# Reshaping a minibinder against a MuDR transposase domain

A glycine, with no side chain to shield its backbone, lies in a strand flanked by loops on the transposase MuDR plant domain-containing protein of Lithocarpus litseifolius. A 93-residue helical minibinder was modelled against this site. All structures and outcomes described here came from computation, not from experiment.

Target sequence: MVDPSHVEIPFVSTWKEGMNLCKGLTFANKIEVQRVLIICALNENKHFMISRSTTKKLYAKCVDESCKWYVCAVIKPNLHGLWMVTVYVGPYTCIPIGVRNDGRMMTCNFIASDILKKLCEDHTTPIKHLRSMIESKYQSHKSSYYKVCDAKQKTIRKMFGN

Starting binder: SEAYERLVERNSDEKINVRIILLLRRGRLDAATAIAKLAVEKRGEQFAQMMQQVVESLIERGQKENARELLEAIKKRGGINPKLARDFEEALQ

This is the structural model for those sequences.
């Protein structure tokens, strides 16, 4: 047999909405772990914070100190750099507090990927329109003007090769 | 199959999952499915939840029969979102 790494099919991190967070979920990189955590929190109208993030580990917990929600994901050397959820304590037990600022939960990368389709249709879309789209989609979370502006700039650079 | 039973009996859920992922990456899709199905039957609902990601991977690779078999094992253990189960079933028609 020829070198198996030469014919390997890359593991594609396959998250489908409706899946529950659980121990053992596996992802291509830390950015994809964060993306899934953000999607789940937005769909449940909850907020989490990253309590530790290194090149090897990601810990997240609910911003509500009375809530037990918690997740740990780590890079797995025996999976050639894939990331795996090694601890999950869920679901959230806190009561939604209503609309609040996102803080740092929705990353610039997340917002960039979320607005990409709209910017492909009209790259001149104003920041206030992009914010309205995000806030209409994720009603319990307010986005920062500057974060959406940064995300638009990143998205435009990728679209036009700058 | 006796080798698969020993693998499932002698290893933690994490080690079994790692083996399945490695088999998927190498294109050993029948072996990955057989081990996943056996483990779902023996390990319970939390392992079954983990294997939903494997069902999606098999569907994306065009492995409809393997995906269908694993999905049925997962459904017997419970814990799958009914909307997700219907979406999987539609993809497998």
């Amino acid at each position: 047999m020829v070198d198996p790494s030469h014919v390997e099919i890359p593991f594609v991190s396959t998250w489908k909405e409706g899946m529950n967070l659980c121990k053992g979920l596996t992802f291509a990189n830390k950015i994809e772990v964060q993306r899934v955590l953000i999607i789940c929190a937005l769909n449940e109208n909850k907020h989490f914070m990253i309590s530790r993030s290194t090149t090897k580990k990601l810990y997240a917990k609910c911003v509500d100190e009375s809530c037990k929600w918690y997740v740990c994901a780590v890079i797995k050397p025996n999976l050639h750099g894939l990331w795996m959820v090694t601890v999950y304590v869920g679901p959230y037990t806190c009561i939604p507090i209503g609309v609040r600022n996102d803080g740092r939960m929705m990353t610039c990368n997340f917002i960039a990927s979320d607005i990409l389709k709209k910017l492909c249709e009209d790259h001149t879309t104003p920041i206030k329109h992009l914010r309205s789209m995000i806030e209409s989609k994720y009603q319990s979370h307010k986005s920062s003007y500057y974060k959406v502006c940064d995300a638009k700039q990143k998205t435009i650079r990728k679209m036009f090769g700058n | 199959s006796e080798a698969y039973e020993r693998l499932v009996e002698r290893n933690s859920d994490e080690k079994i999952n790692v083996r399945i992922i490695l088999l998927l990456r190498r294109g050993r899709l029948d072996a990955a499915t057989a081990i996943a199905k056996l483990a779902v039957e023996k390990r319970g609902e939390q392992f079954a939840q983990m294997m939903q990601q494997v069902v999606e991977s098999l569907i994306e690779r065009g492995q409809k029969e393997n995906a269908r078999e694993l999905l049925e094992a997962i459904k017997k253990r419970g814990g799958i979102n009914p909307k997700l189960a219907r979406d999987f079933e539609e993809a497998l028609q």

Every replacement was made in the binder, on the best design so far, and each mutant was compared with that design.

## 1. Positions 14 and 61

Replacing Glu14 with Val and Arg61 with His was predicted to diminish binding. In helix 2, Val14 still touched target Met84 but could not keep the glutamate's salt bridge to target Lys76. His61, in helix 4, reached target Val7 and Ile9 as the binder shifted. Neither replacement was tested alone.

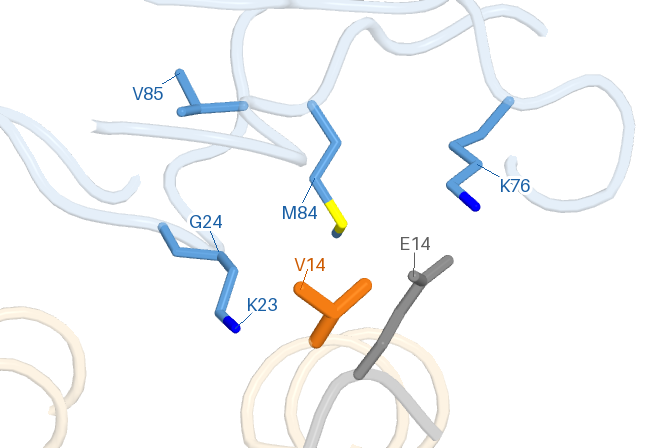
Glu14 to Val near target Lys23, Lys76 and Met84, with the old side chain gray, the new one orange and target residues blue. These views use one predicted model apiece and draw its polar contacts as dashes; only those that persist from model to model count as bonds in the text.

## 2. Positions 49 and 50

With Gln49 to Phe and Met50 to Asp, the mutant scored far below the starting design. No reliable docking emerged. These helix 4 residues had rested on target Cys22 and Gly24, respectively, and burying a carboxylate where methionine had covered the glycine was plausibly costly.

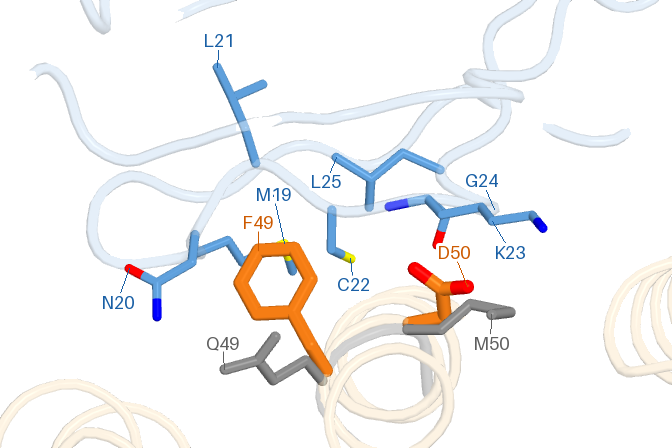
Gln49 to Phe and Met50 to Asp, overlaid on the earlier pose near target Cys22 and Gly24.

## 3. Positions 26, 50 and 57

Arg26 to Tyr, Met50 to Asp and Ser57 to Thr were together predicted to destabilize the complex severely. The binder's placement became uncertain. Of the three original residues, only Met50 had touched the target consistently, which cast further suspicion on aspartate there.

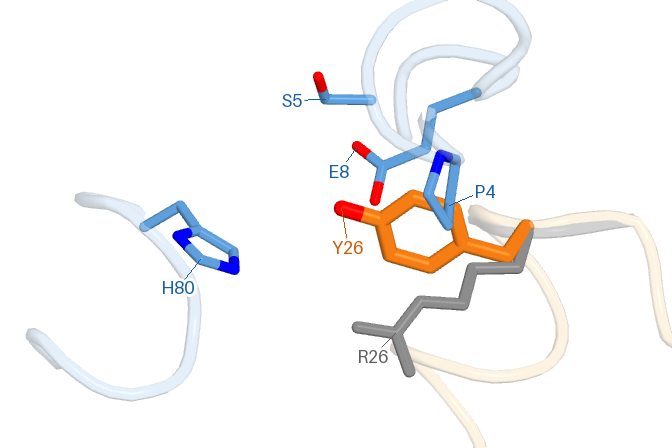
Arg26 to Tyr, overlaid on the earlier pose near target Glu8 and His80.

## 4. Positions 21, 24 and 56

For Ile21 to Val, Leu24 to Val and Glu56 to Lys, predicted affinity decreased sharply. No dependable pose was found. Valine may have fallen short of target Thr26 and Leu79, on which Ile21 had lain, while Lys56 would have brought positive charge toward target Lys16.

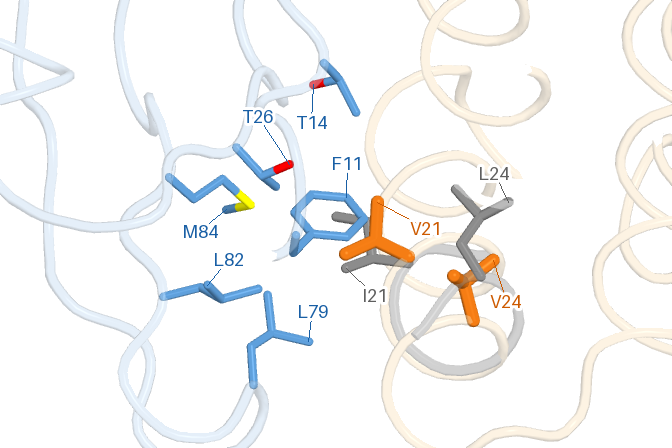
Ile21 to Val and Leu24 to Val near target Phe11, Thr26 and Leu79.

## 5. Positions 25, 26 and 38

Arg25 to Asn, Arg26 to Asp and Leu38 to Ala left predicted binding essentially unchanged, and were not retained. Arg25 had hydrogen-bonded to the backbone of target Leu79 and leaned on target His80 and Leu82. Asn25 instead met target Pro10 and Phe11, bonding to the latter's backbone. This exchange may have offset the approach of Asp26 to the like-charged target Glu8. Position 38 stayed clear of the interface.

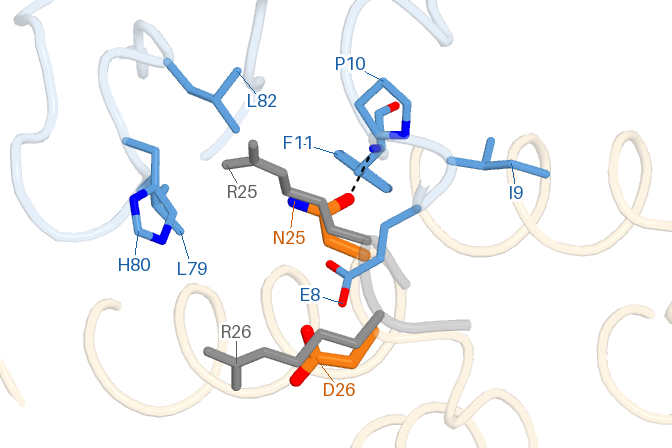
Arg25 to Asn and Arg26 to Asp near target Glu8, Phe11 and Leu79.

## 6. Positions 22, 61 and 88

The combination of Leu22 to Asn, Arg61 to Val and Phe88 to Glu was expected to hurt considerably. Asn22 traded nonpolar contact with target Leu79 for a hydrogen bond to the backbone of target Asn78. In helix 6, Glu88 lost the phenylalanine's contact with target Lys16 despite its complementary charge. The binder moved, with Val61 meeting target Ile9.

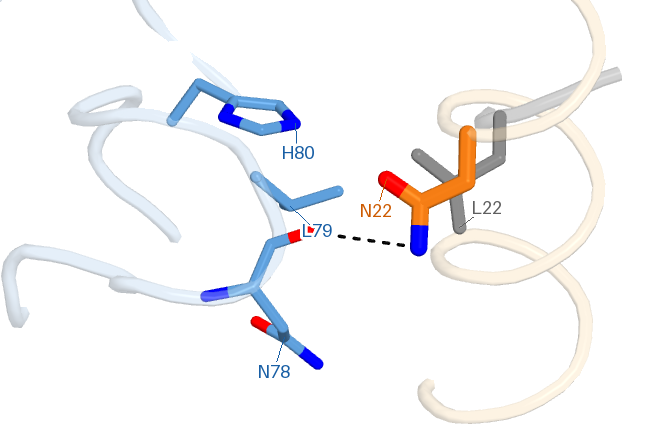
Leu22 to Asn beside target Asn78, Leu79 and His80.

## 7. Positions 18, 24 and 88

The mutant carrying Val18 to Arg, Leu24 to Ile and Phe88 to Tyr scored well below the best design so far. It could not be placed with confidence. The least conservative replacement put a long, charged arginine where Val18 had met target Leu79, a likely mismatch.

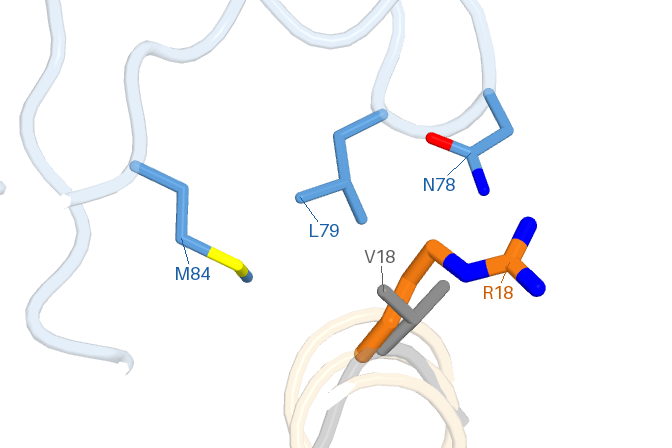
Val18 to Arg, overlaid on the earlier pose near target Asn78, Leu79 and Met84.

## 8. Positions 18 and 84

Val18 to Lys with Leu84 to Gly was predicted to diminish binding greatly. The pose was again unresolved. Besides introducing charge near target Leu79, this mutant removed the leucine covering target Lys16, Gly18 and Met19, and glycine may also have loosened helix 6.

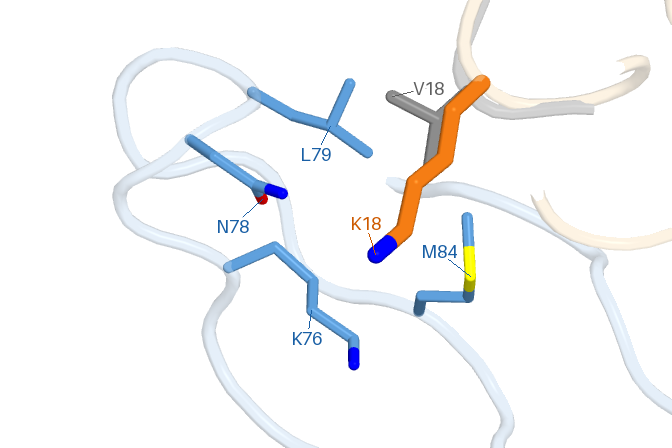
Val18 to Lys near target Lys76, Leu79 and Met84.

## 9. Positions 18, 53 and 56

After Val18 to Phe, Gln53 to Asn and Glu56 to Leu, predicted affinity decreased. Phe18 kept contact with target Leu79, and Leu56 exchanged target Lys16 for Trp15. Gln53 had bonded to the backbones of target Thr14 and Thr26; the shorter asparagine kept only the second bond, adding one to target Ser13. With contacts both gained and lost, the cause was unclear.

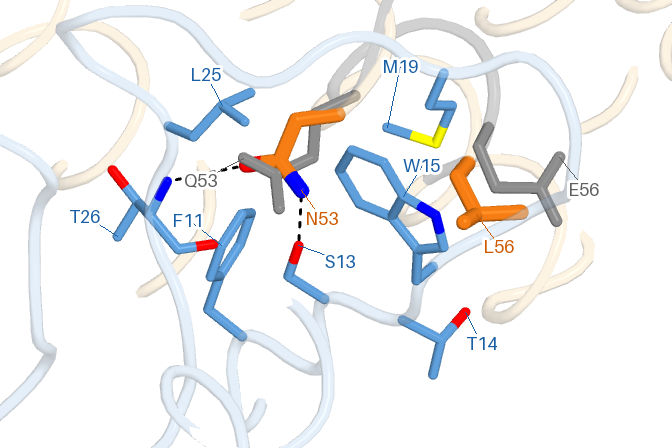
Gln53 to Asn and Glu56 to Leu near target Ser13, Thr14, Trp15 and Thr26.

## 10. Positions 50 and 81

Met50 to Gln and Asn81 to Gln were expected to hurt. Gln50 left target Gly24 for Cys22 and Lys23, bonding to the lysine's backbone, while loop residue 81 only grazed the target before and after. A polar bond apparently did not compensate for lost nonpolar cover over the glycine.

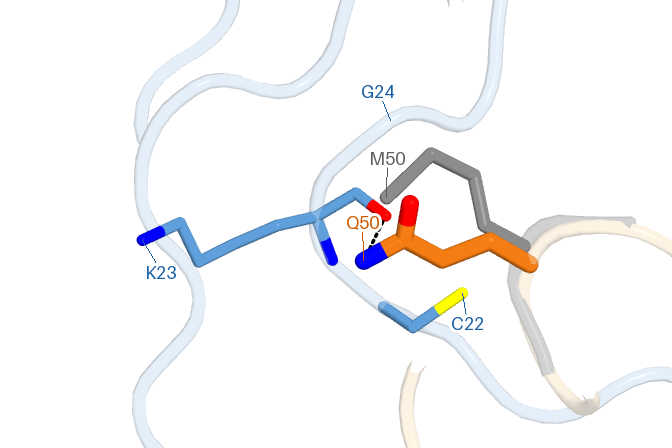
Met50 to Gln beside target Cys22, Lys23 and Gly24.

## 11. Positions 25 and 50

Arg25 to Gly together with Met50 to Leu was predicted to boost binding, and this mutant became the best design so far. The branched leucine extended methionine's contact with target Gly24 to Cys22 and Leu25, and binder Gln53 gained a bond to the backbone of target Gly24. Gly25 gave up the arginine's contacts around target Leu79. A closer fit along the strand probably outweighed that loss, although the replacements were not separated.

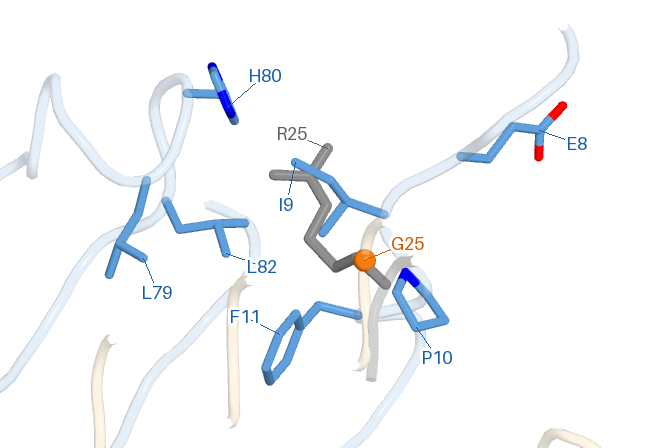
Arg25 to Gly near target Ile9, Pro10, Phe11 and Leu79.

## 12. Positions 21 and 56

Ile21 to Leu and Glu56 to Arg were predicted to destabilize the complex. Ile21 had by now also reached target Phe11, whereas leucine touched only target Thr26 and Leu79. Arg56 kept the glutamate's partners but placed like charge beside target Lys16, and binder Phe88 lost contact with that lysine. Both shape and repulsion may have contributed.

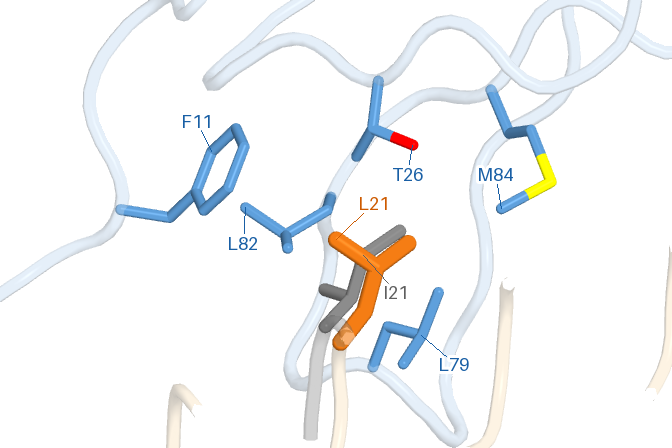
Ile21 to Leu near target Phe11, Thr26 and Leu79.

## 13. Positions 53, 60 and 84

With Gln53 to Trp, Glu60 to Ser and Leu84 to Tyr, predicted affinity decreased steeply. The tryptophan lay against target Val12 and Thr14, without the amide's bonds to the backbones of target Gly24 and Thr26, and the binder shifted. Ser60 no longer reached target Ser13, and Tyr84 left target Met19 for Glu17. Losing the anchor to the strand was a likely cause.

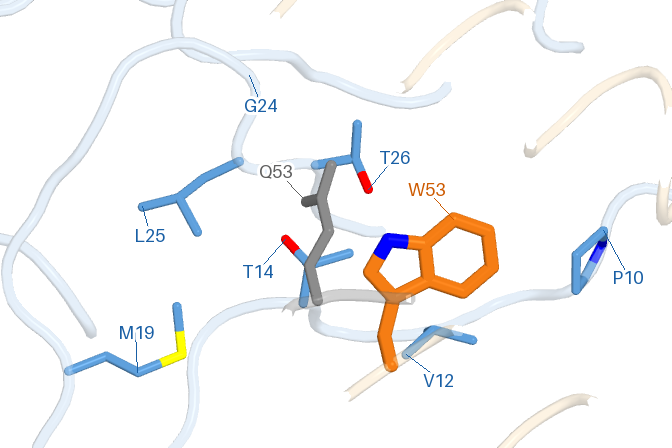
Gln53 to Trp among target Val12, Thr14, Gly24 and Thr26.

## 14. Positions 25, 56 and 57

Gly25 to Thr, Glu56 to Gln and Ser57 to Ala gave a mutant that scored above the best design so far, and all three were carried forward. Thr25 settled against target Phe11, and the neutral Gln56 added target Trp15 to its contacts with Thr14 and Lys16. Ala57 only brushed that loop, but binder Glu60 and Arg61 now met target Val12. Broader coverage of the loop seemed to matter more than the salt bridge from binder Glu14 to target Lys76, which disappeared.

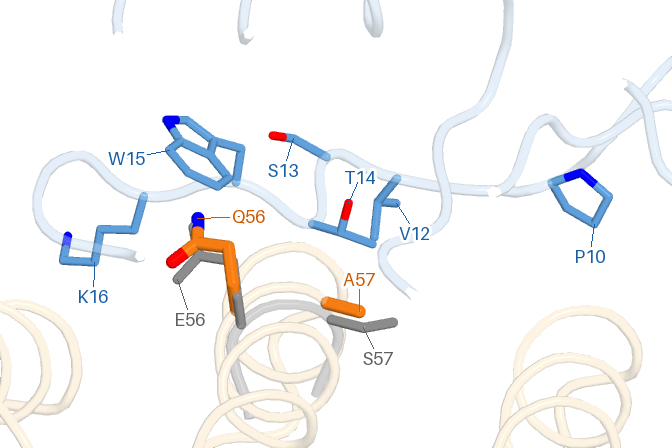
Glu56 to Gln and Ser57 to Ala along target Val12, Thr14, Trp15 and Lys16.

## 15. Positions 50, 53 and 61

Leu50 to Phe, Gln53 to Asn and Arg61 to His were predicted to destabilize the complex substantially. Phe50 lost target Cys22, Asn53 made neither of the glutamine's bonds to the strand, and His61 lacked the arginine's bond to the backbone of target Pro10. In the displaced pose, binder Asn17 also lost its bond to target Gly24. Side-chain size and reach thus appeared important.

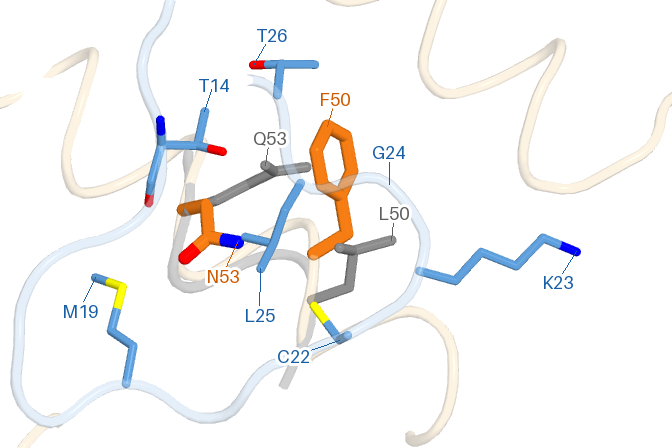
Leu50 to Phe and Gln53 to Asn facing target Cys22, Gly24, Leu25 and Thr26.

## 16. Positions 50, 56 and 60

The replacements Leu50 to Gln, Gln56 to Asn and Glu60 to Lys were expected to hurt badly. Gln50 again bonded to the backbone of target Lys23, giving up target Cys22 and Leu25. Asn56 bonded to the backbone of target Thr14 but lost Trp15, and Lys60 withdrew from target Val12. New polar contacts, including the restored salt bridge to target Lys76, apparently could not replace this packing.

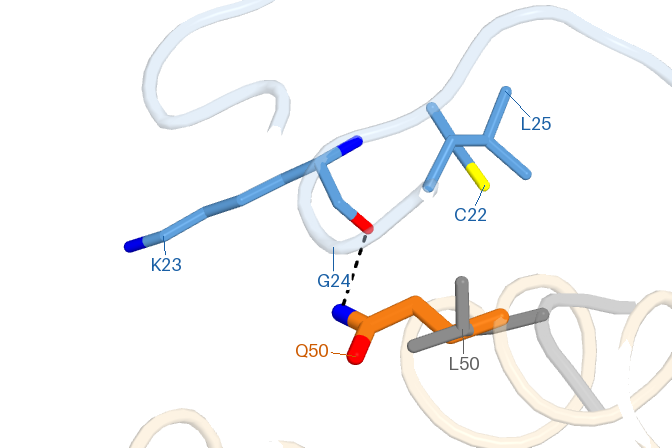
Leu50 to Gln beside target Cys22, Lys23, Gly24 and Leu25.

## 17. Positions 14 and 17

Glu14 to Arg with Asn17 to Gln scored below the best design so far. Arg14 rested on target Met84, and Gln17 preserved the bond to the backbone of target Gly24. However, binder Gln53 lost its own bond to that glycine, and binder Ile21 and Thr25 lost target Thr26 and Phe11, respectively. The longer side chains may have disturbed their neighbours' fit.

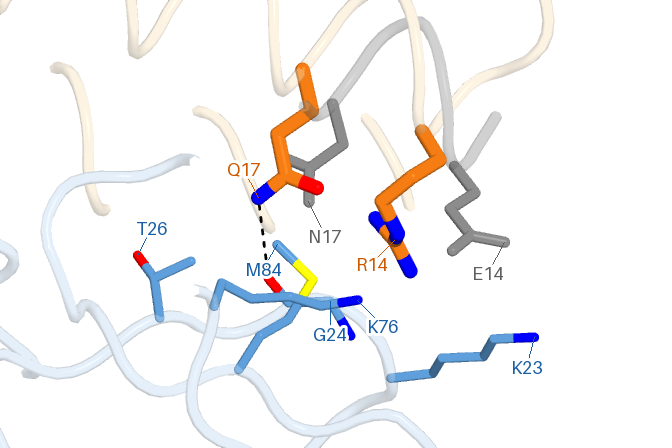
Glu14 to Arg and Asn17 to Gln near target Gly24, Lys76 and Met84.

## 18. What the predictions favored

Mutant 14 was the best overall, scoring far above the start with a confidently modelled interface. It carried Arg25 to Thr (by way of Gly), Met50 to Leu, Glu56 to Gln and Ser57 to Ala.

Final binder: SEAYERLVERNSDEKINVRIILLLTRGRLDAATAIAKLAVEKRGEQFAQLMQQVVQALIERGQKENARELLEAIKKRGGINPKLARDFEEALQ

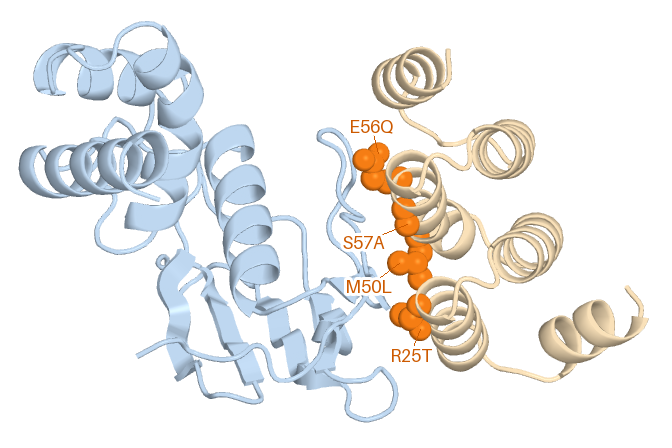
The final complex, with the target pale blue, the binder pale orange and side chains that differ from the start as orange spheres.

Because replacements came in groups, preferences at single positions remained inferences. Along the target strand from Gly24 to Thr26, the predictions favored amides of the proper length to bond with the backbone, binder Asn17 and Gln53, beside a medium-sized aliphatic Leu50. Around target Phe11 and Leu79, they favored compact side chains, with binder Val18, Ile21, Leu22 and Thr25. The target loop from Pro10 to Met19 was best covered by binder Gln52, Gln56, Glu60 and Arg61, together with the hydrophobic Leu84 and Phe88.

The predictions disfavored designs with polar or aromatic residues at binder position 50, a shorter or bulkier residue at 53, or positive charge at 18 or 56. They gave little reason to preserve the salt bridge to target Lys76 at the expense of backbone hydrogen bonds and close packing.